# Editing an antibody Fv against an Hpt domain-containing protein

The target was an Hpt domain-containing protein from Novosphingopyxis, possibly a single domain of it. Its site was largely helical, joining a stretch near the start of the chain with the C-terminal end.

Target sequence: MSFLDKGEPALAVPLLDAEQTEQLLQTTGFEAFSGFMAGFVGELENRPAIIAEQWTLGDHAAARASAHYLKGPALTIGAARIAALCESIERGDEDRSQRLIGLLQEAAEETGRAVRALIAL

Starting Fv: VH: QVQLVQSGAEVRKPGASTKVSCKASGYTFTDYQMHWVRQAPGQGLEWMGIINPDNGVKTYAQKLQGRVTMTRDTSTSTVYMELSSLRSEDTAVYYCARSLGSSPEAKFSMGYWGQGTLVTVSS VL: QSVLTQPSSVSGTPGQRVTISCSGSSSNSGSNFVNWYQQLPGTAPKLLIYGNNKRPSGVPDRFSGSKSGTSASLAISGLQSEDEADYYCAAWGIALLATVFGGGTKLTVL

Here is the predicted structure of the unmutated complex.
């Protein structure tokens, strides 16, 4: 039933890269780490919707630039699936872009829930 | 100086519920998360969940989701674990355990342990 | 659901160095930190190692931890008779928001 999603390489990537996230925490300490994670959650609340709107309005170059903008912070904190999806959207695969943007919105919700729960625990 | 004192042993029938308490002393209760871990006779350790006593936020082991409830009472510095729909395989010693610290790596590190509470489920 | 595999038992003689392995099955969860716990018979567990390789205050430096990929190891140098106990690895991660214990390893000091 989910054959459409099986061929997407980004879905094989975990939501978070353990080594990158651990390294960020060790390098910055908990307070700074929590600040970076909270800021990233804030981007996840807005940036995927911005990308979807830009695509729907036909401004595909803006959508690709917005994906590039989100990719940087995602790589920094170890949000590996979001980074992979942003990379695929940025490369301009128009045949898949609407689906990739939907997958990005789903990954952002899932990552945001996990990070908010960790911070709140 | 950190001390976690748990409620006494219980015997329950299948289908009933049990509620185990863990009273904390020797530290600021709301600064550290509390875990629950159980151990069936002759078996290994099984993590049940974690609660932040400051805000009541909690996460449970997926296997126990729907049967376990963790609460706290900040006025008595006490956490509670309630397990419902008991089965014979729920017979175990139940431990509360305080986190080592508040950072993520210390939060999921069980640095201080209660004495354990035996809960026996038999017909 | 993650599974952590430990040998059921290991043994050594006083003064030796022993290692206890802990290996995880493949998982899509992102972050894994490994802790080690010691349990003497009839007592509650005690934290030996957290964050893969850190010792809490009061744990002697002859206990050490390491992690590579999905495998972790507890090393005990200068083995002593009081080290005879059960040892559990545990893994947790930011994406998991949960802890999973290994099955435990009985260490016998001969």
């Amino acid at each position: 039933m989910s054959f459409l999603d099986k061929g997407e390489p980004a879905l094989a990537v975990p939501l978070l890269d353990a080594e990158q996230t651990e390294q960020l925490l060790q390098t910055t300490g908990f307070e700074a780490f929590s600040g970076f994670m909270a800021g990233f959650v804030g981007e996840l609340e807005n940036r995927p919707a911005i990308i979807a709107e830009q695509w729907t309005l036909g401004d595909h170059a803006a959508a690709r630039a917005s994906a590039h903008y989100l990719k940087g912070p995602a790589l920094t904190i170890g949000a590996a699936r979001i980074a992979a999806l942003c990379e695929s959207i940025e490369r301009g695969d128009e045949d898949r872009s609407q689906r990739l943007i939907g997958l990005l919105q789903e990954a952002a919700e899932e990552t945001g829930r996990a990070v908010r729960a960790l911070i709140a625990l | 100086q950190v001390q976690l004192v748990q409620s006494g042993a219980e015997v329950r029938k299948p289908g009933a519920s049990t509620k185990v308490s863990c009273k904390a002393s020797g530290y600021t209760f709301t600064d550290y998360q509390m875990h629950w871990v159980r151990q069936a006779p002759g078996q290994g350790l099984e993590w049940m969940g974690i609660i932040n006593p400051d805000n009541g936020v909690k996460t449970y082991a997926q296997k126990l989701q729907g049967r376990v409830t963790m609460t706290r009472d900040t006025s008595t510095s006490t956490v509670y674990m309630e397990l419902s729909s008991l089965r014979s395989e729920d017979t175990a010693v139940y431990y509360c355990a305080r986190s080592l610290g508040s950072s993520p790596e210390a939060k999921f590190s069980m640095g201080y342990w209660g004495q354990g509470t035996l809960v026996t489920v038999s017909s | 659901q993650s599974v952590l595999t430990q040998p059921s038992s290991v043994s050594g003689t006083p003064g030796q160095r022993v290692t206890i392995s802990c290996s995880g099955s493949s998982s899509n969860s992102g972050s894994n930190f490994v802790n080690w716990y010691q349990q003497l018979p009839g007592t509650a567990p005690k934290l030996l190692i957290y964050g893969n390789n850190k010792r809490p205050s009061g744990v002697p430096d002859r206990f050490s931890g390491s992690k590579s990929g999905t495998s972790a190891s507890l090393a005990i140098s200068g083995l002593q008779s009081e080290d005879e106990a059960d040892y559990y690895c545990a893994a947790w991660g930011i994406a998991l928001l949960a802890t999973v214990f290994g099955g435990g390893t009985k260490l016998t000091v001969l």

All effects on binding described here came from structure prediction, with neither structures nor outcomes measured in a laboratory. HC and LC mark the antibody's heavy and light chains, each numbered sequentially, and residues without a chain label belong to the target.

## Candidate 1

HC asparagine 55 to tryptophan was paired with LC phenylalanine 33 to tyrosine. The asparagine had hydrogen-bonded to the Ala120 backbone, and the phenylalanine had rested on Glu22. The candidate ranked worse than the start, which remained the working design. It could not be placed reliably, leaving the cause unclear.

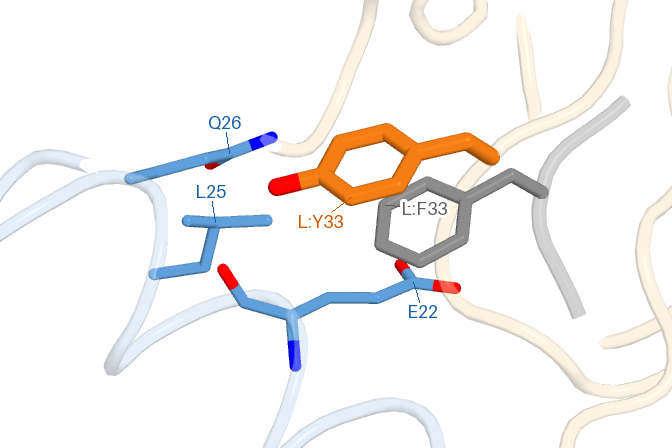
LC phenylalanine 33 to tyrosine, overlaid on the earlier pose, with the old side chain gray, the new orange, and target Glu22, Leu25 and Gln26 blue. Here and below, any dashes link polar atoms that lie close in one sampled model; the text counts only contacts that most of the models share.

## Candidate 2

LC asparagine 28 to serine and LC alanine 95 to arginine changed residues that grazed Pro14 and lay against Leu16, respectively. The pair underperformed in silico. No dependable pose emerged, though a long, charged arginine may have suited that leucine poorly.

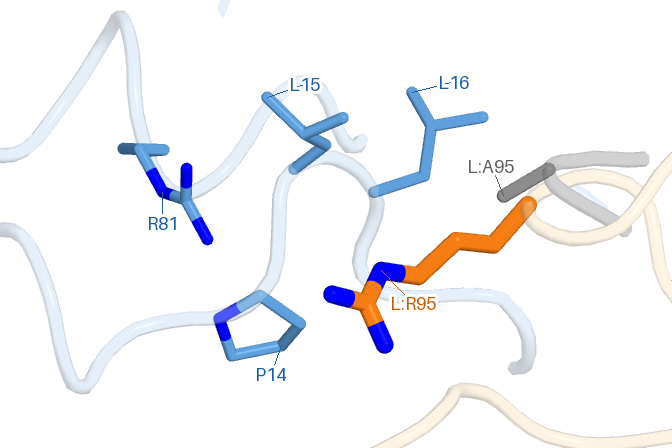
LC alanine 95 to arginine, with Pro14, Leu15, Leu16 and Arg81.

## Candidate 3

HC isoleucine 50 to phenylalanine came with HC serine 102 to glycine and LC asparagine 28 to glycine. The isoleucine had packed against Leu121, while the serine brushed Phe30 and the asparagine Pro14. The result was inferior by the score, and its placement uncertain. The ring may have crowded Leu121, or the glycines loosened their loops.

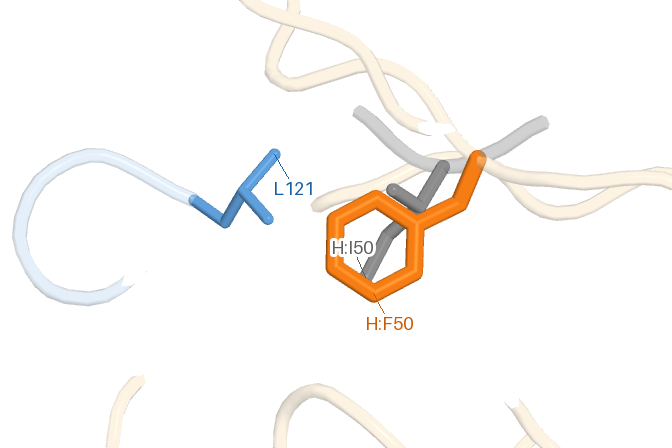
HC isoleucine 50 to phenylalanine, beside Leu121.

## Candidate 4

HC isoleucine 50 to lysine and HC serine 102 to arginine altered the same neighbours of Leu121 and Phe30. The modelled interaction got weaker. There was no trustworthy geometry to inspect, but burying a charge against Leu121 would plausibly be costly.

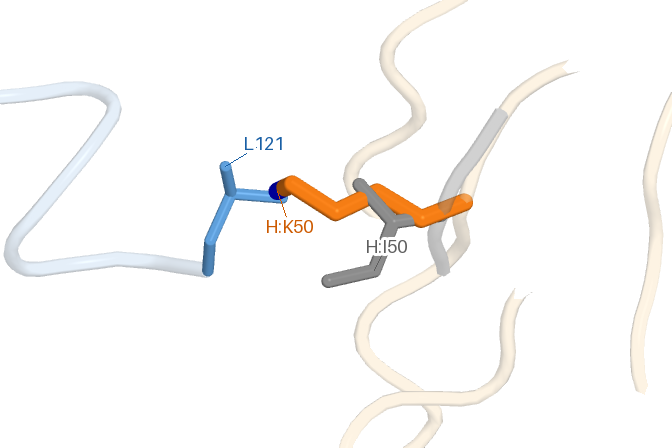
HC isoleucine 50 to lysine, overlaid on the earlier pose beside Leu121.

## Candidate 5

HC glutamate 105 to serine accompanied LC alanine 95 to isoleucine. The glutamate had no consistent partner, and the alanine touched Leu16. This candidate ranked better and became the working design.

In a shifted pose, HC Ser105 made a backbone hydrogen bond to Glu22, and LC Ile95 reached Leu15, Leu16 and Glu110. LC Phe33 also picked up Ala18 and Glu19. Fuller hydrophobic packing could have helped, as could removing a negative charge near Glu22.

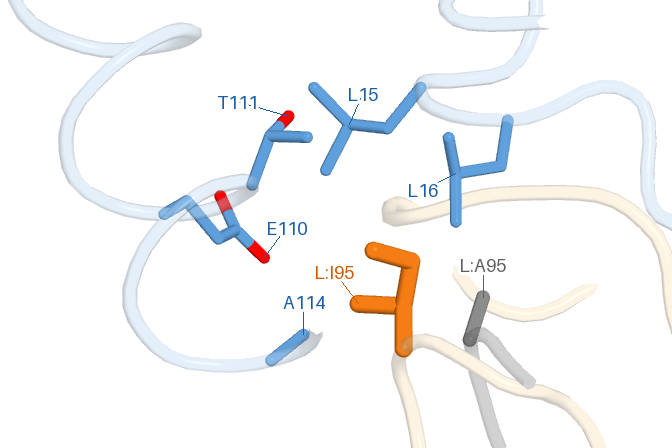
LC alanine 95 to isoleucine, with Leu15, Leu16 and Glu110.

## Candidate 6

The edits were HC serine 103 to glutamate, HC lysine 107 to arginine and LC leucine 97 to alanine. The serine had skimmed Glu22 and Leu25, the lysine had hydrogen-bonded to the Leu118 and Leu121 backbones, and the leucine had covered Ala117, Leu118 and Leu121. The combination ranked far worse and gave no reliable pose. Repulsion from Glu22, disturbed hydrogen bonds and lost packing were all possible causes.

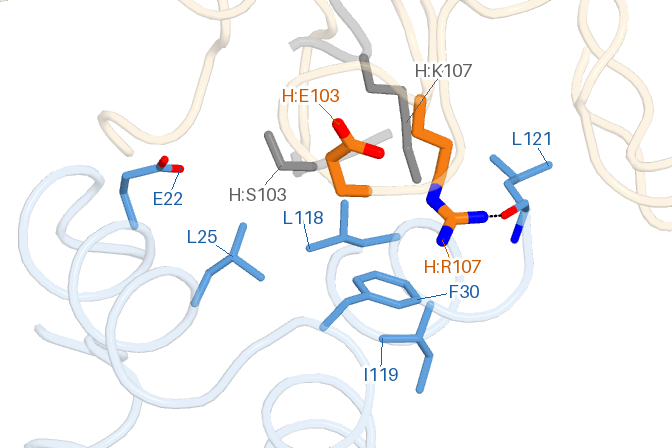
HC lysine 107 to arginine and HC serine 103 to glutamate, with Glu22, Leu25, Leu118 and Leu121.

## Candidate 7

HC glutamine 33 to asparagine was combined with HC proline 104 to isoleucine. The glutamine had packed against Leu121 and bonded to its backbone, and the proline had met Glu22, Leu25 and Leu118. The modelled interaction got stronger, and both edits were kept.

HC Ile104 contacted Thr21, Glu22, Leu25 and target Phe33, adding a backbone hydrogen bond to Glu22, while HC Asn33 hardly reached Leu121. Isoleucine offers a branched hydrophobic surface and the backbone NH that proline lacks, which may have outweighed that loss.

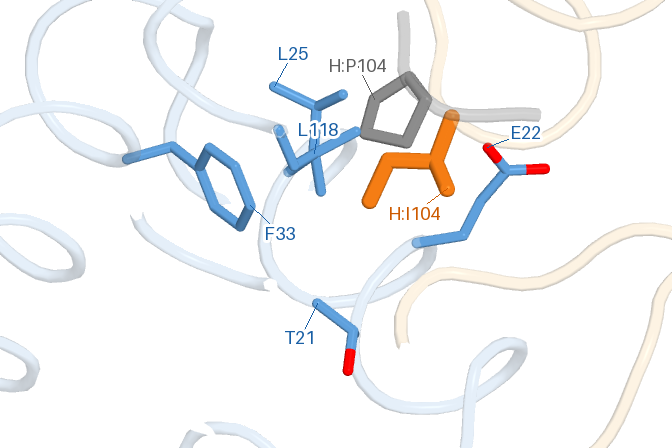
HC proline 104 to isoleucine, with target Thr21, Glu22, Leu25 and Phe33.

## Candidate 8

HC isoleucine 104 to tyrosine came with HC lysine 107 to isoleucine and LC glycine 30 to glutamate. The isoleucine had lain along the Glu22 helix, the lysine had held Leu118 and the Leu121 backbone, and the glycine had grazed Pro14 through Leu16. This set was far inferior by the score.

HC Tyr104 still packed but lacked the bond to Glu22, HC Ile107 had no stable contact, and LC Glu30 stayed peripheral. The lost hydrogen bonds probably contributed.

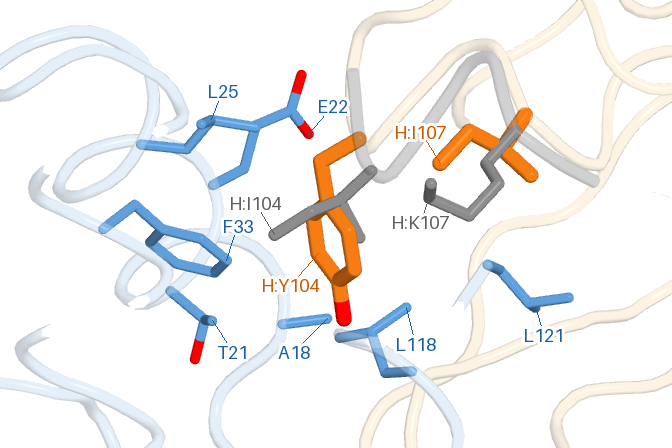
HC isoleucine 104 to tyrosine and HC lysine 107 to isoleucine, with Thr21, Glu22, Leu118 and Leu121.

## Candidate 9

HC valine 57 to proline and HC phenylalanine 108 to leucine replaced side chains resting on Ala120 and Leu121, respectively. The candidate underperformed badly in silico. With its pose unresolved, a proline-distorted backbone or the missing ring could only be suspected.

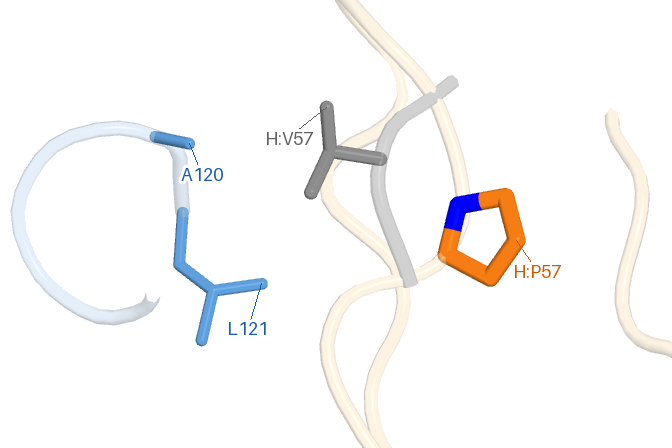
HC valine 57 to proline, overlaid on the earlier pose beside Ala120 and Leu121.

## Candidate 10

HC asparagine 55 to glycine was tried with LC serine 29 to lysine. The asparagine had bonded to the Ala120 backbone, and the serine had brushed Pro14 and Leu15. The ranking was essentially unchanged, and neither edit was kept.

HC Gly55 lost contact, whereas LC Lys29 formed a salt bridge with Glu110 and a main-chain hydrogen bond with Leu15. Gain and loss may have cancelled.

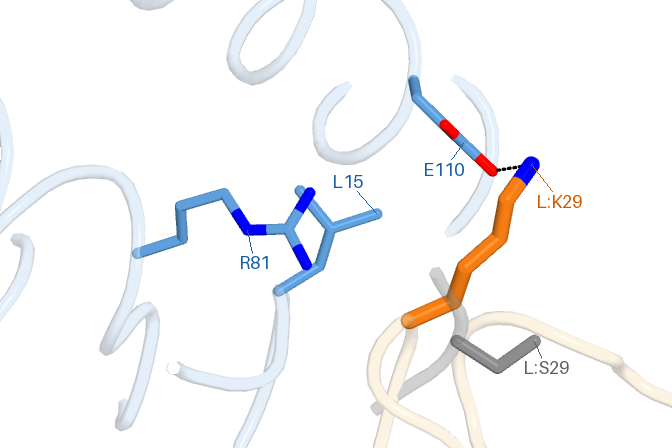
LC serine 29 to lysine, with Leu15, Arg81 and Glu110.

## Candidate 11

HC isoleucine 50 to methionine and LC phenylalanine 33 to leucine changed the packing partners of Leu121 and of Ala18 and Glu19, respectively. The modelled interaction got much weaker. Both replacements kept those contacts, although HC Phe108 left Leu121 and other residues moved in. The contacts did not explain so large a drop.

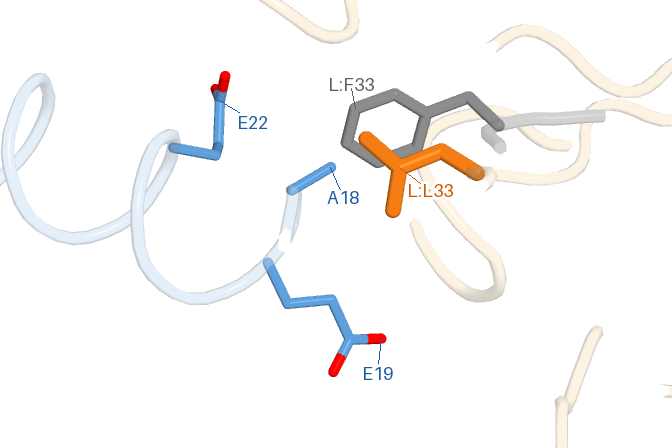
LC phenylalanine 33 to leucine, with Ala18, Glu19 and Glu22.

## Candidate 12

HC serine 105 to tyrosine and LC serine 31 to tyrosine replaced residues hydrogen-bonded to Glu22 and the Leu16 backbone, respectively. The pair ranked far worse.

The pose moved, and HC Tyr105 lay against Glu22 and Leu25 without the serine's bonds. LC Tyr31 found no lasting partner, and HC Ile104 lost Thr21 and Glu22. The rings were probably too bulky for such close backbone approaches.

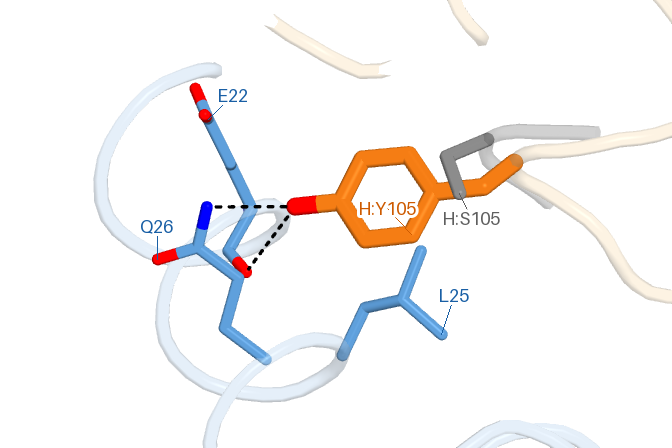
HC serine 105 to tyrosine near Glu22, Leu25 and Gln26, with the old binder overlaid on the new pose.

## Candidate 13

HC isoleucine 104 to tyrosine returned, now with LC glycine 30 to valine. The isoleucine had engaged the Glu22 helix, and the glycine had lightly touched Pro14 through Leu16. By the score, the result was far inferior.

HC Tyr104 met Leu25, Phe30 and Leu118, LC Val30 made no steady contact, and the backbone bonds to Glu22 disappeared. Both candidates with this tyrosine suggested that it displaced the loop, though neither isolated it.

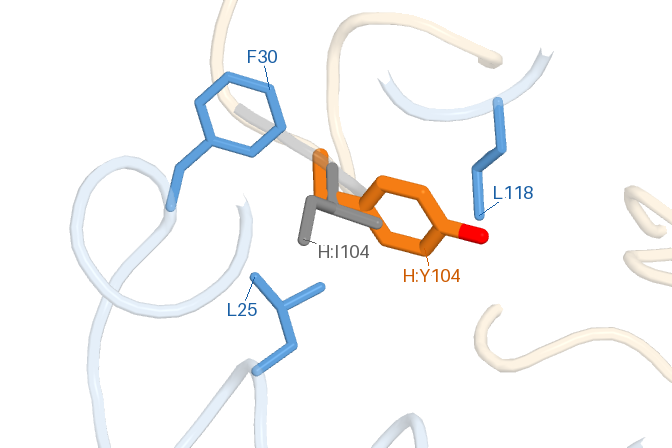
HC isoleucine 104 to tyrosine near Leu25, Phe30 and Leu118, with the old binder overlaid on the new pose.

## Candidate 14

LC serine 31 to glutamate was paired with LC isoleucine 94 to asparagine. The serine had shared a main-chain bond with Leu16, and the isoleucine had touched Leu16, Ala18, Thr21 and Leu118. The candidate greatly outperformed the working design in silico and replaced it.

LC Glu31 now rested on Pro14 and LC Asn94 on Ala114. HC Lys107 regained its bond to the Leu118 backbone, HC Phe108 moved from Leu121 to Leu118, and LC Trp92 met Leu121. The benefit may have come from this repacking around the target's C-terminus.

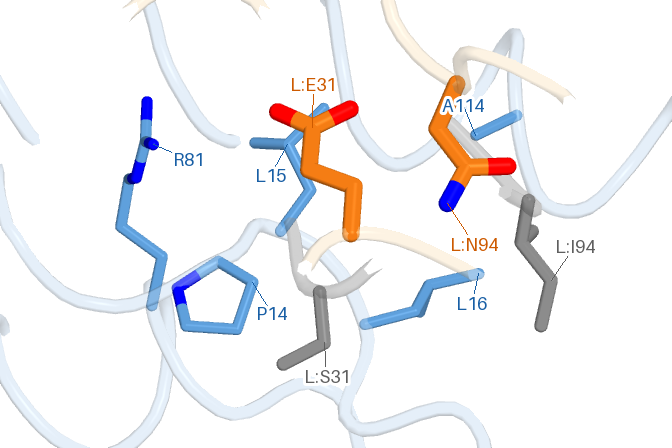
LC isoleucine 94 to asparagine and LC serine 31 to glutamate near Pro14, Leu16 and Ala114, with the old binder overlaid on the new pose.

## Candidate 15

HC phenylalanine 108 to tyrosine came with LC serine 26 to tryptophan. The phenylalanine had packed against Leu118, while the serine had no regular partner. This candidate ranked worse. HC Tyr108 only grazed Ala117, Leu118 and Leu121, and LC Trp26 gained no contact. The added hydroxyl may have been unwelcome on that nonpolar patch.

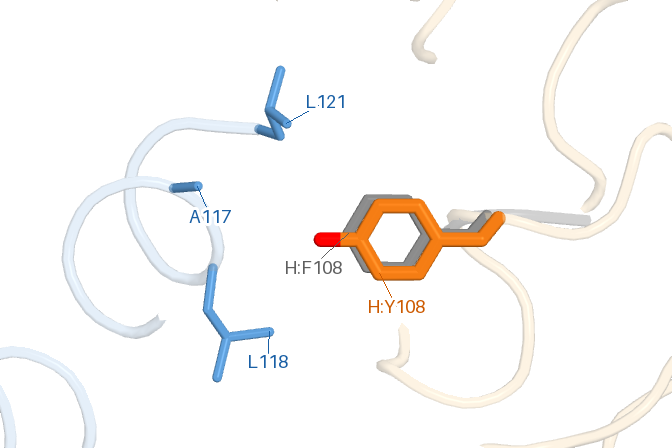
HC phenylalanine 108 to tyrosine, with Ala117, Leu118 and Leu121.

## Candidate 16

HC serine 103 to asparagine accompanied LC tryptophan 92 to isoleucine. The serine had skimmed Glu22 and Leu25, and the tryptophan had leaned on Leu121. The modelled interaction became far weaker. Neither replacement held a contact in the shifted pose, and HC Ile104 and HC Phe108 both lost Leu118. The broad indole may have been supporting the surrounding packing.

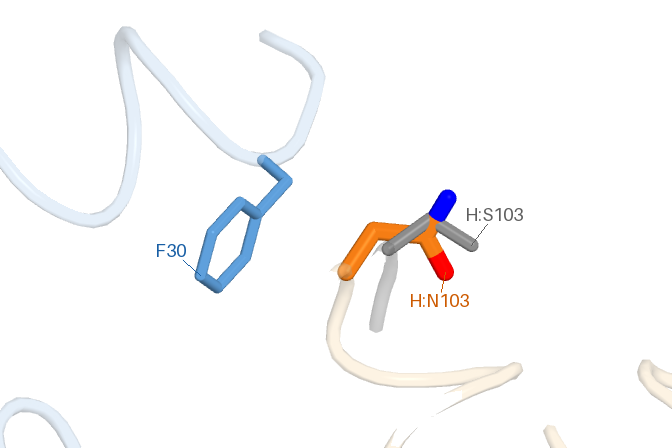
HC serine 103 to asparagine near Phe30, with the old binder overlaid on the new pose.

## Candidate 17

The edits were HC serine 102 to asparagine, LC glutamate 31 to glycine and LC glycine 93 to aspartate. The serine had brushed Leu25, the glutamate had rested on Pro14, and the glycine had no stable contact. The candidate was superior by the score, and its edits were kept.

LC Gly31 made a main-chain hydrogen bond with Ala18, which HC Ile104 also reached, and LC Ser26 took over Pro14. HC Asn102 and LC Asp93 added no contacts. Glycine may have let its loop approach more closely, although its effect was not isolated.

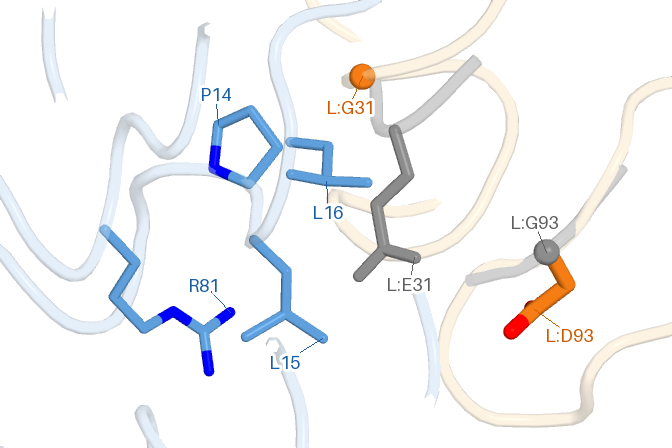
LC glutamate 31 to glycine and LC glycine 93 to aspartate, with Pro14, Leu15, Leu16 and Arg81.

## The final design and what the target wants

Candidate 17 was the best overall, ranking far better than the start with a confidently predicted interface. It had acquired HC Asn33, Asn102, Ile104 and Ser105, and LC Gly31, Asp93, Asn94 and Ile95.

Final Fv: VH: QVQLVQSGAEVRKPGASTKVSCKASGYTFTDYNMHWVRQAPGQGLEWMGIINPDNGVKTYAQKLQGRVTMTRDTSTSTVYMELSSLRSEDTAVYYCARSLGNSISAKFSMGYWGQGTLVTVSS VL: QSVLTQPSSVSGTPGQRVTISCSGSSSNSGGNFVNWYQQLPGTAPKLLIYGNNKRPSGVPDRFSGSKSGTSASLAISGLQSEDEADYYCAAWDNILLATVFGGGTKLTVL

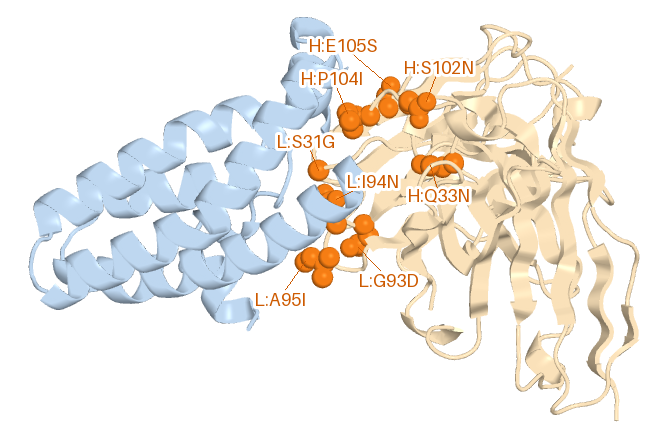
The final complex, with the target pale blue, the binder pale orange and side chains differing from the start as orange spheres.

The predictions favored a hydrophobic cradle for Leu118 and Leu121, built from HC Ile50, HC Phe108 and LC Trp92, with LC Leu97 alongside on Ala114 and Ala117. Hydrogen-bonding side chains at HC Asn52, HC Asn55 and HC Lys107 held the terminal backbone. Along the Glu22 helix, they favored branched HC Ile104, small polar HC Ser105, aromatic LC Phe33 and compact LC Gly31, with aliphatic LC Ile95 on nearby Leu15.

Because edits always came in groups, the cautions are inferences. The predictions argued against tyrosine at HC 104, HC 105 or LC 31, positive charge at HC 50 or LC 95, and even conservative replacement of HC Lys107, LC Phe33 or the cradle residues.